The target is the transcriptional regulator DauR-like HTH domain-containing protein from Actinomycetota.

Target sequence: MPHPLLEAVRPLVDAMGGELLAPAAAAPEDVVLRWEGEEVVAVRLPGLGDDSLDRIVEGLERVHGPLAALDRRTKQDLVRQLEARGAFTVRHGVETVAAALGVSRFTVYNYLRHVNEQRAKER

Starting minibinder: SLSFEEVREKMLERAKQYEGFEPTPAALNALDGVVKITMKATDGMSDKDKELVKDEYVALHVAFLQ

Here is the predicted structure of the unmutated complex.
Amino acid sequence: MPHPLLEAVRPLVDAMGGELLAPAAAAPEDVVLRWEGEEVVAVRLPGLGDDSLDRIVEGLERVHGPLAALDRRTKQDLVRQLEARGAFTVRHGVETVAAALGVSRFTVYNYLRHVNEQRAKER
Amino acid sequence: SLSFEEVREKMLERAKQYEGFEPTPAALNALDGVVKITMKATDGMSDKDKELVKDEYVALHVAFLQ
């Protein structure tokens, strides 16, 4: 019989574009889920690479709703998060994110300029 | 049973316990989606089991934002 946690988390894992795997197969970056102290399942969320940026964007749209409809502050925060995950080192990363947010590439570059300046100062 | 707002508040407070979680506008907007999925997925569960599932949903939410 399937464990109750497995069935309960499947909708969110599917929305995020993740995959389920045995806890023993989990890498350090995977999320191991527990039920009353027992490891039950691990979740591998999409990593970045040429093909995975589209999956990450799709997952964001499933959780956020249409990204183009978000307000400016939320779009700025998403660009910051995506930059931290390496989205803009991927081929066509700026184009992909701009299209998803419904903004120009110029706007994405402006957001990235502020993010990069803050990161360079490092806390 | 708890309202959307009560579930959201509990899950947000749990998320704040994670090192590295920042309640930015993007994180809070994504949380609303996660809360809706959580409430639908746990419908019919005991209150105890709902709380256990909520904890794991918070873990996924925090990881997804990172």
């Amino acid at each position: 019989m399937p464990h109750p946690l497995l069935e309960a988390v499947r909708p969110l894992v599917d929305a995020m574009g993740g995959e389920l795997l045995a806890p023993a197969a989990a890498a350090p970056e995977d999320v191991v889920l527990r039920w009353e102290g027992e490891e039950v399942v691990a979740v591998r969320l999409p990593g970045l690479g040429d093909d995975s940026l589209d999956r990450i964007v799709e997952g964001l749209e499933r959780v956020h709703g249409p990204l183009a409809a978000l307000d400016r502050r939320t779009k700025q925060d998403l660009v910051r998060q995506l930059e931290a995950r390496g989205a803009f080192t991927v081929r066509h990363g700026v184009e992909t994110v701009a299209a998803a947010l419904g903004v120009s590439r110029f706007t994405v570059y402006n957001y990235l300029r502020h993010v990069n300046e803050q990161r360079a100062k490092e806390r | 049973s708890l309202s959307f707002e009560e579930v959201r508040e509990k899950m947000l407070e749990r998320a704040k316990q994670y090192e590295g979680f920042e309640p930015t506008p993007a994180a809070l907007n994504a949380l609303d989606g996660v809360v809706k999925i959580t409430m639908k997925a746990t419908d019919g569960m005991s209150d105890k089991d709902k709380e256990l599932v909520k904890d794991e949903y918070v873990a996924l939410h925090v990881a997804f934002l990172q």

All structures and binding effects here are computed with a model rather than measured.

The first mutant, Ala59Lys in the binder's third helix, is predicted to improve binding greatly. Alanine only grazes target Val31, whereas lysine lies against it and hydrogen bonds to the backbone of target Val32. The longer side chain probably helps by reaching this strand, despite bringing a positive charge near target Arg34. This mutant becomes the baseline, the design on which further mutations are made.

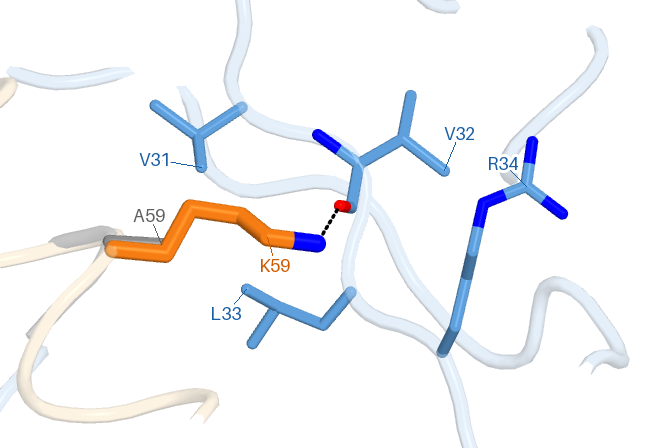
Ala59Lys, with the old side chain in gray, the new one in orange, and target Val31, Val32, Leu33 and Arg34 in blue. Dashes in these pictures mark polar contacts in a single prediction; the text goes by what most predictions agree on, which may be fewer bonds.

With Gly33Asn, in the binder's second helix, the modelled interface deteriorates sharply. Glycine hardly meets target Val63, while asparagine rests against it and hydrogen bonds to its backbone, and binder Phe64 picks up target Leu45. These added contacts don't explain the result. Glycine stays.

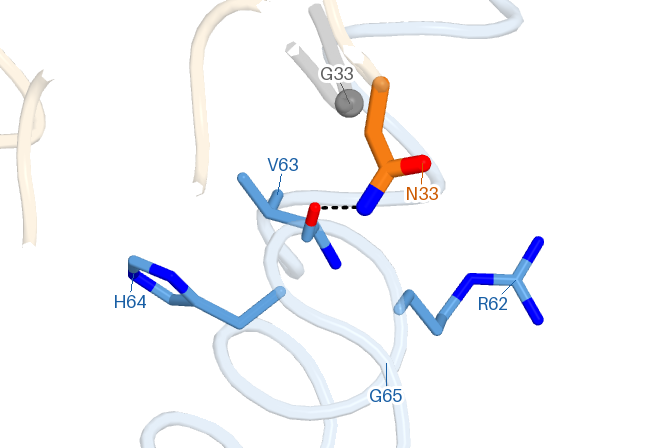
Gly33Asn beside target Arg62, Val63, His64 and Gly65.

Ala27Gln, also in helix 2, is expected to reduce affinity. Alanine has no consistent contact with the target, and glutamine only brushes target Asp77 and Gln81. Meanwhile, binder Phe64 loses target Val63, so the larger side chain may disturb packing elsewhere for little return. The baseline is unchanged.

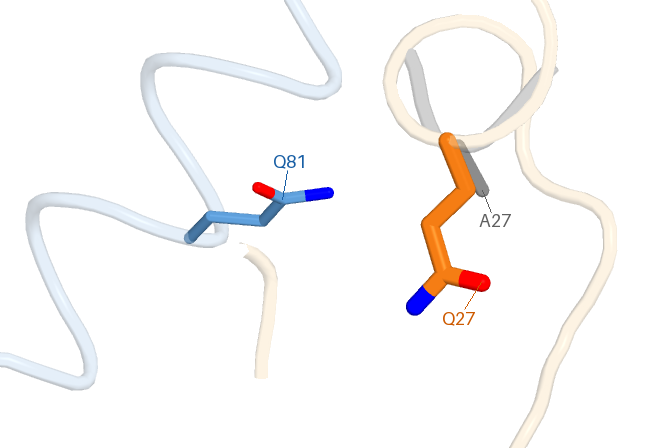
Ala27Gln near target Gln81.

Next door, Ala26Pro makes the modelled interaction much weaker and is dropped. Alanine nestles against target Asp77 and Leu78, but proline merely skims target Asp77 and Gln81. Farther off, binder Leu52 and Glu56 lose their packing against target Glu36 and Arg34, respectively. That suggests the rigid ring shifts how the whole binder sits.

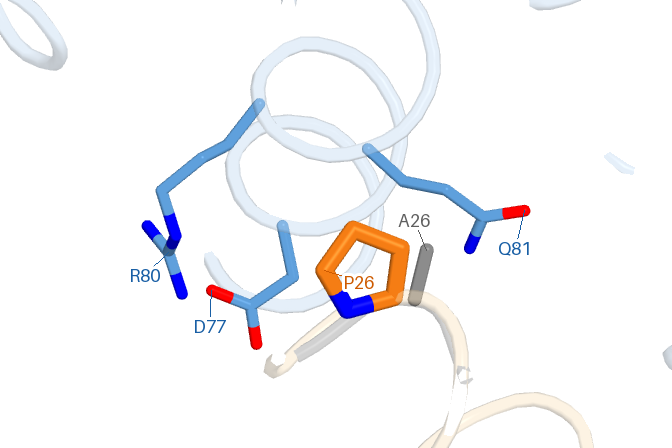
Ala26Pro with target Asp77, Arg80 and Gln81, the old binder superimposed on the new pose.

Asn29Ser, a turn further along helix 2, is expected to enhance affinity. Asparagine presses against target His64 and hydrogen bonds to both its side chain and its backbone. Serine keeps just the side-chain bond, and binder Ala30 also stops packing against that histidine. A compact polar group may make this bond with less crowding. Ser29 joins Lys59 in the baseline.

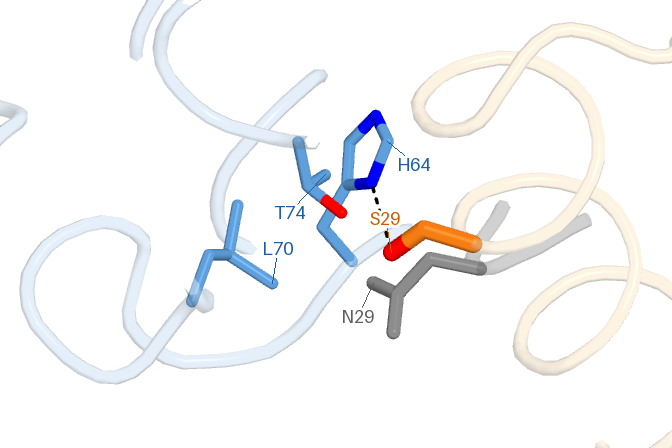
Asn29Ser among target His64, Leu70 and Thr74.

Near the end of helix 3, Leu65Tyr is predicted to impair binding severely. Leucine scarcely reaches target Gln81, while tyrosine contacts target Leu60, His64 and Gln81 and hydrogen bonds to the histidine. Binder Ala30 regains its packing there too. However, binder Phe64 trades target Gly59 and Val63 for Leu45, so the new ring may be displacing a more valuable neighbour. Leucine is retained.

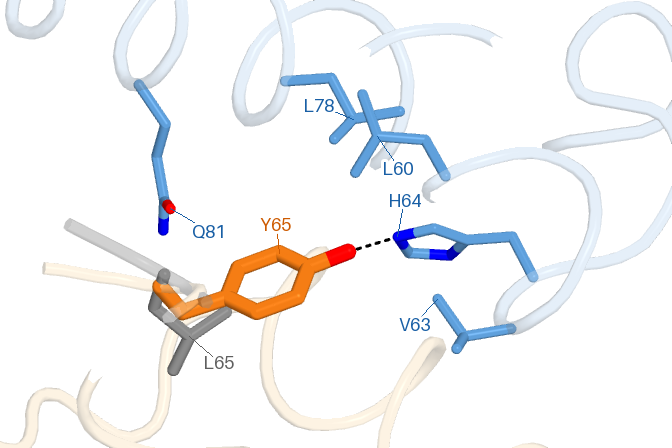
Leu65Tyr with target Leu60, Val63, His64, Leu78 and Gln81.

Glu56Ala, in the middle of helix 3, leaves predicted binding about the same. Glutamate lies along target Leu5, Leu33 and Arg34 and hydrogen bonds to the arginine's backbone. Alanine keeps only the Leu33 contact. Binder Lys59 now also meets target Leu33 and is no longer near the charge of target Arg34, which may offset the losses. The baseline keeps glutamate.

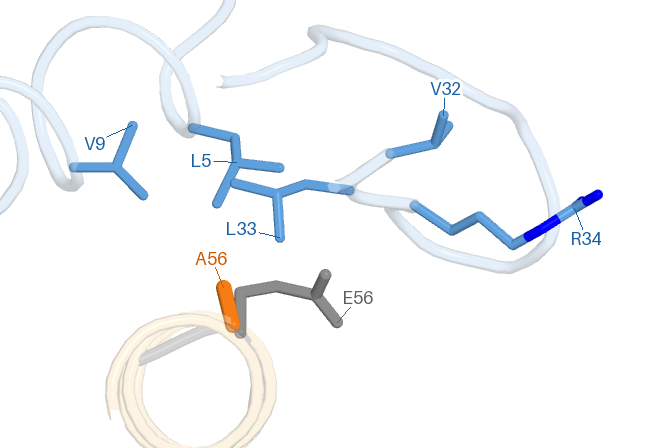
Glu56Ala facing target Leu5, Val9, Val32, Leu33 and Arg34.

With Asp49Phe, earlier in helix 3, the modelled interaction gets far weaker. Aspartate sits against target Trp35. An aromatic ring might seem a natural partner for tryptophan, but the mutant cannot be placed reliably on the target, so there are no new contacts to interpret. Aspartate remains.

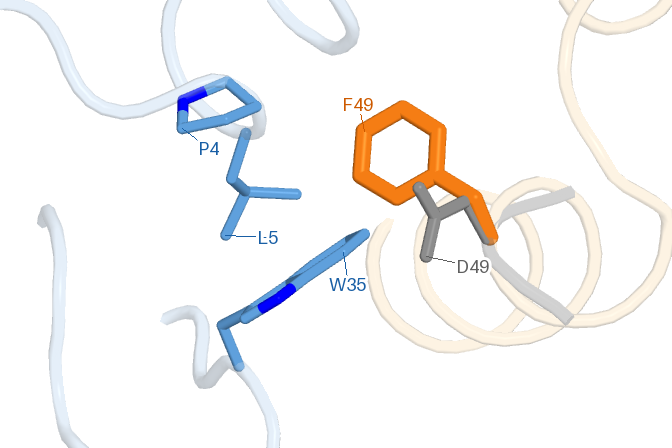
Asp49Phe near target Pro4, Leu5 and Trp35, the mutant superimposed on the earlier design's pose.

Phe64Leu, late in helix 3, is expected to reduce affinity substantially and is discarded. Phenylalanine spans target Met16, Gly59, Leu60 and Val63, whereas leucine touches only target Met16 and Leu45. Leucine is still hydrophobic, but it apparently lacks the reach and broad face needed to cover this nonpolar patch.

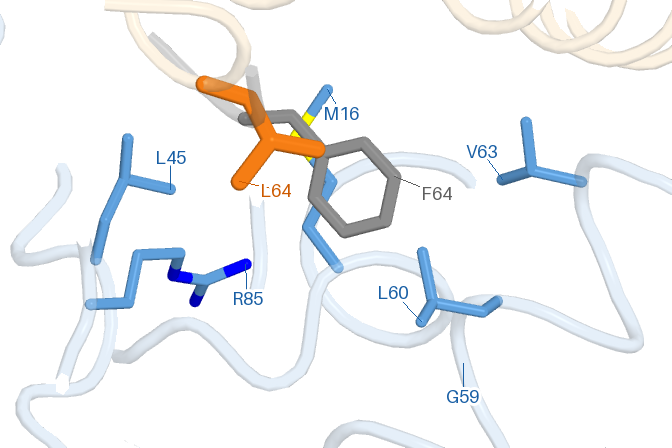
Phe64Leu among target Met16, Leu45, Gly59, Leu60, Val63 and Arg85.

With Thr38Tyr, in helix 2, the modelled interface improves. Neither residue makes a lasting contact with the target, and the only change elsewhere is that binder Tyr57 stops packing against target Ala8. The contacts don't account for the gain, though an effect on the binder's own fold is possible. Tyr38 is carried forward with Ser29 and Lys59.

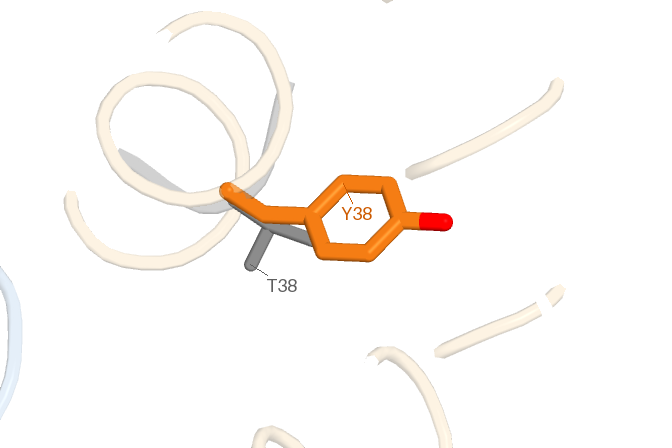
Thr38Tyr, with no target residue near enough to be shown.

Back at binder position 29, Ser29Thr is predicted to impair binding. Serine's hydrogen bond to target His64 gives way to simple packing, perhaps because the extra methyl group turns the hydroxyl away. Binder Lys59 is no longer close to the charge of target Arg34, but that does not rescue the mutant. Taken with the asparagine result, this suggests the site prefers a hydrogen bond made with minimal bulk. Serine stays.

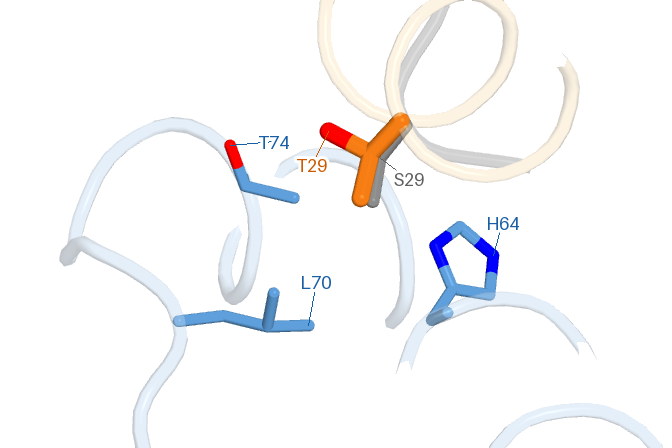
Ser29Thr beside target His64, Leu70 and Thr74.

Thr24Arg, in the loop before helix 2, weakens the modelled interaction and is not kept. Threonine touches and hydrogen bonds to target Asp77. Arginine forms a salt bridge with that aspartate but also lies against the positively charged target Arg80. Binder Ala30 loses a backbone hydrogen bond to target His64, and binder Phe64 loses target Gly59. Repulsion and these losses plausibly outweigh the salt bridge.

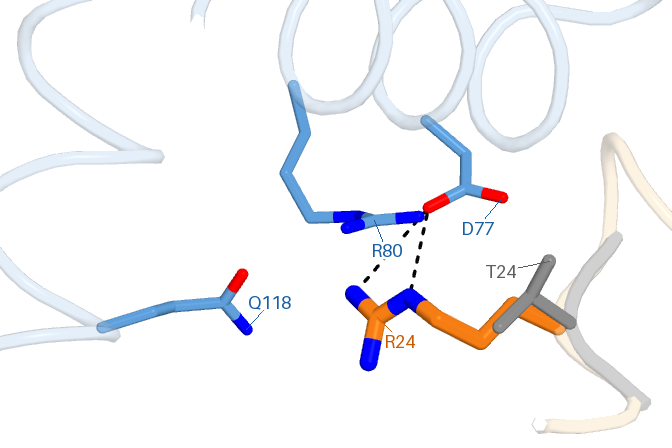
Thr24Arg with target Asp77, Arg80 and Gln118.

Ala26Leu, early in helix 2, makes the modelled interface deteriorate badly. Leucine preserves alanine's backbone hydrogen bond to target Asp77 and its packing against target Asp77 and Leu78, and adds target His64, Thr74 and Gln81. Since proline also fares poorly here, a likely reading is that the site comfortably fits only a small side chain. The baseline keeps alanine.

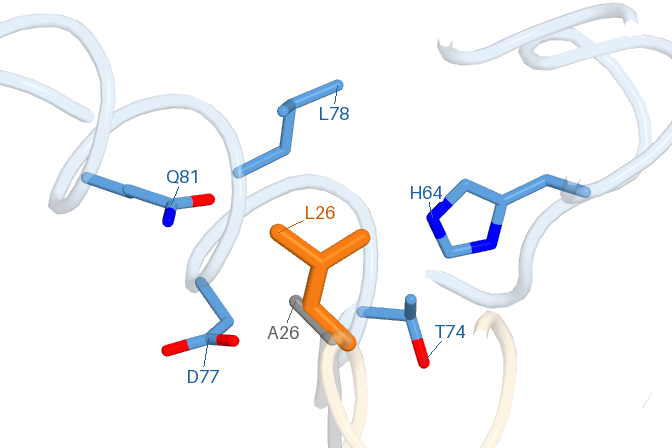
Ala26Leu among target His64, Thr74, Asp77, Leu78 and Gln81.

Glu56Ala, now on the baseline containing Ser29 and Tyr38, again has little effect on expected affinity. Alanine holds on to target Leu33 but gives up target Leu5 and Arg34, including the backbone hydrogen bond, while binder Lys59 gains target Leu33. The glutamate's extra contacts look dispensable in both backgrounds, but the mutation is not adopted.

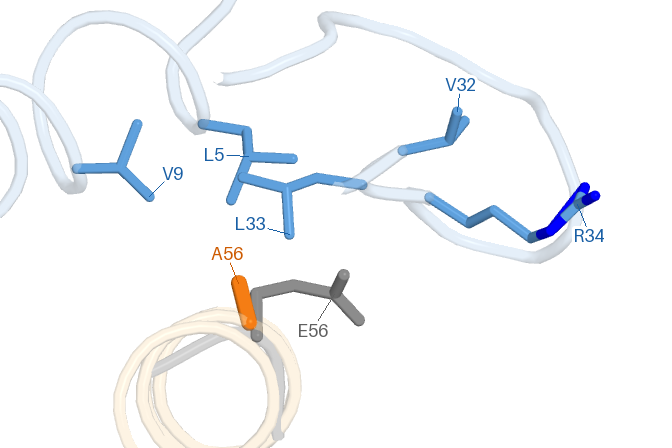
Glu56Ala alongside target Leu5, Val9, Val32, Leu33 and Arg34.

His61Trp, in helix 3, is expected to reduce affinity. Both histidine and tryptophan make only glancing contact with target Met16, so the bigger ring adds no real packing, and the contacts leave the decline unexplained. Histidine is retained.

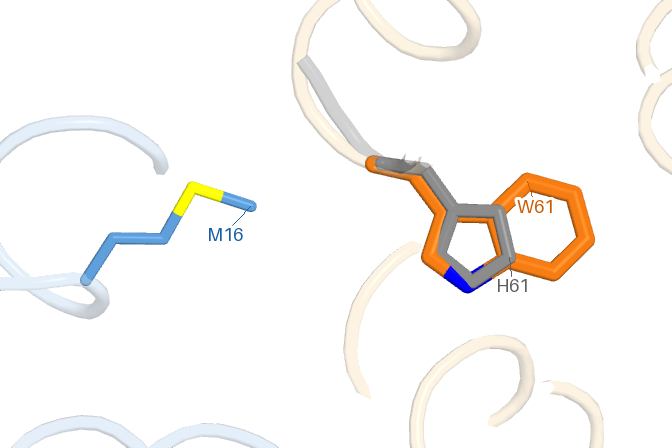
His61Trp near target Met16.

Tyr57Leu, a turn earlier in the same helix, is predicted to impair binding greatly. Both side chains lie against target Val9 and Leu12, but only tyrosine hydrogen bonds to the backbone of target Ala8. A new contact between binder Ala41 and that alanine does not compensate. The hydroxyl probably matters, although this mutation removes the aromatic ring as well and cannot separate their effects. Tyrosine stays.

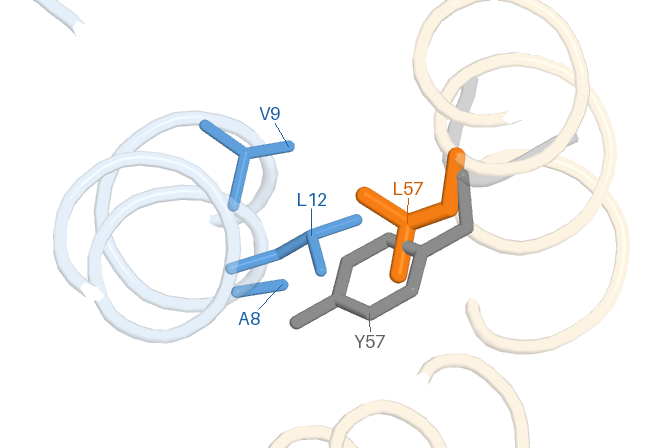
Tyr57Leu facing target Ala8, Val9 and Leu12.

The best design overall combines Asn29Ser, Thr38Tyr and Ala59Lys. Its interface is modelled with confidence, and it is predicted to bind far better than the starting minibinder.

Final sequence: SLSFEEVREKMLERAKQYEGFEPTPAALSALDGVVKIYMKATDGMSDKDKELVKDEYVKLHVAFLQ

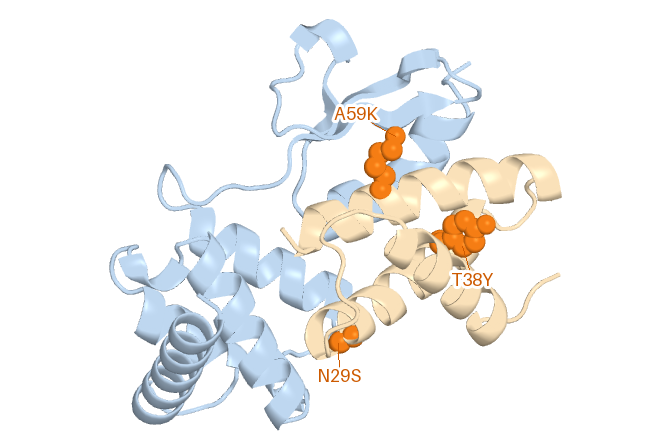
The final complex, with the target in pale blue, the binder in pale orange, and the side chains changed by Asn29Ser, Thr38Tyr and Ala59Lys as orange spheres.

For this target, the predictions favor a hydrophobic centre with well-placed hydrogen bonds around it. On binder helix 3, Phe64 covers target Met16, Gly59, Leu60 and Val63, while Tyr57 combines nonpolar packing with a bond to the backbone of target Ala8. Leucine is a poor substitute for either aromatic residue. Binder Val34, Ile37, Leu52, Val53 and Leu60 extend the packing across the surface around target Leu12 and Trp35, and binder Lys48 pairs with target Glu36, though none of these is tested by mutation. At binder position 59, a lysine that reaches the backbone of target Val32 gives the largest predicted gain. Binder position 49 prefers aspartate to phenylalanine, while position 56 accepts either glutamate or alanine.

Along helix 2 and the preceding loop, the predictions favor small residues facing the region around target Val63, His64 and Asp77: binder Thr24 and Ser29 for hydrogen bonds, and Ala26, Ala27 and Gly33 for what appears to be a close fit. Binder Tyr38 is also favored, without a direct contact to explain it. The modelled results argue against enlarging those small residues, putting proline at binder position 26, placing arginine beside target Arg80, or introducing tryptophan at binder position 61 or tyrosine at 65. Several of those mutations add contacts while lowering predicted affinity, so a new contact needs to be weighed against the packing it may disturb.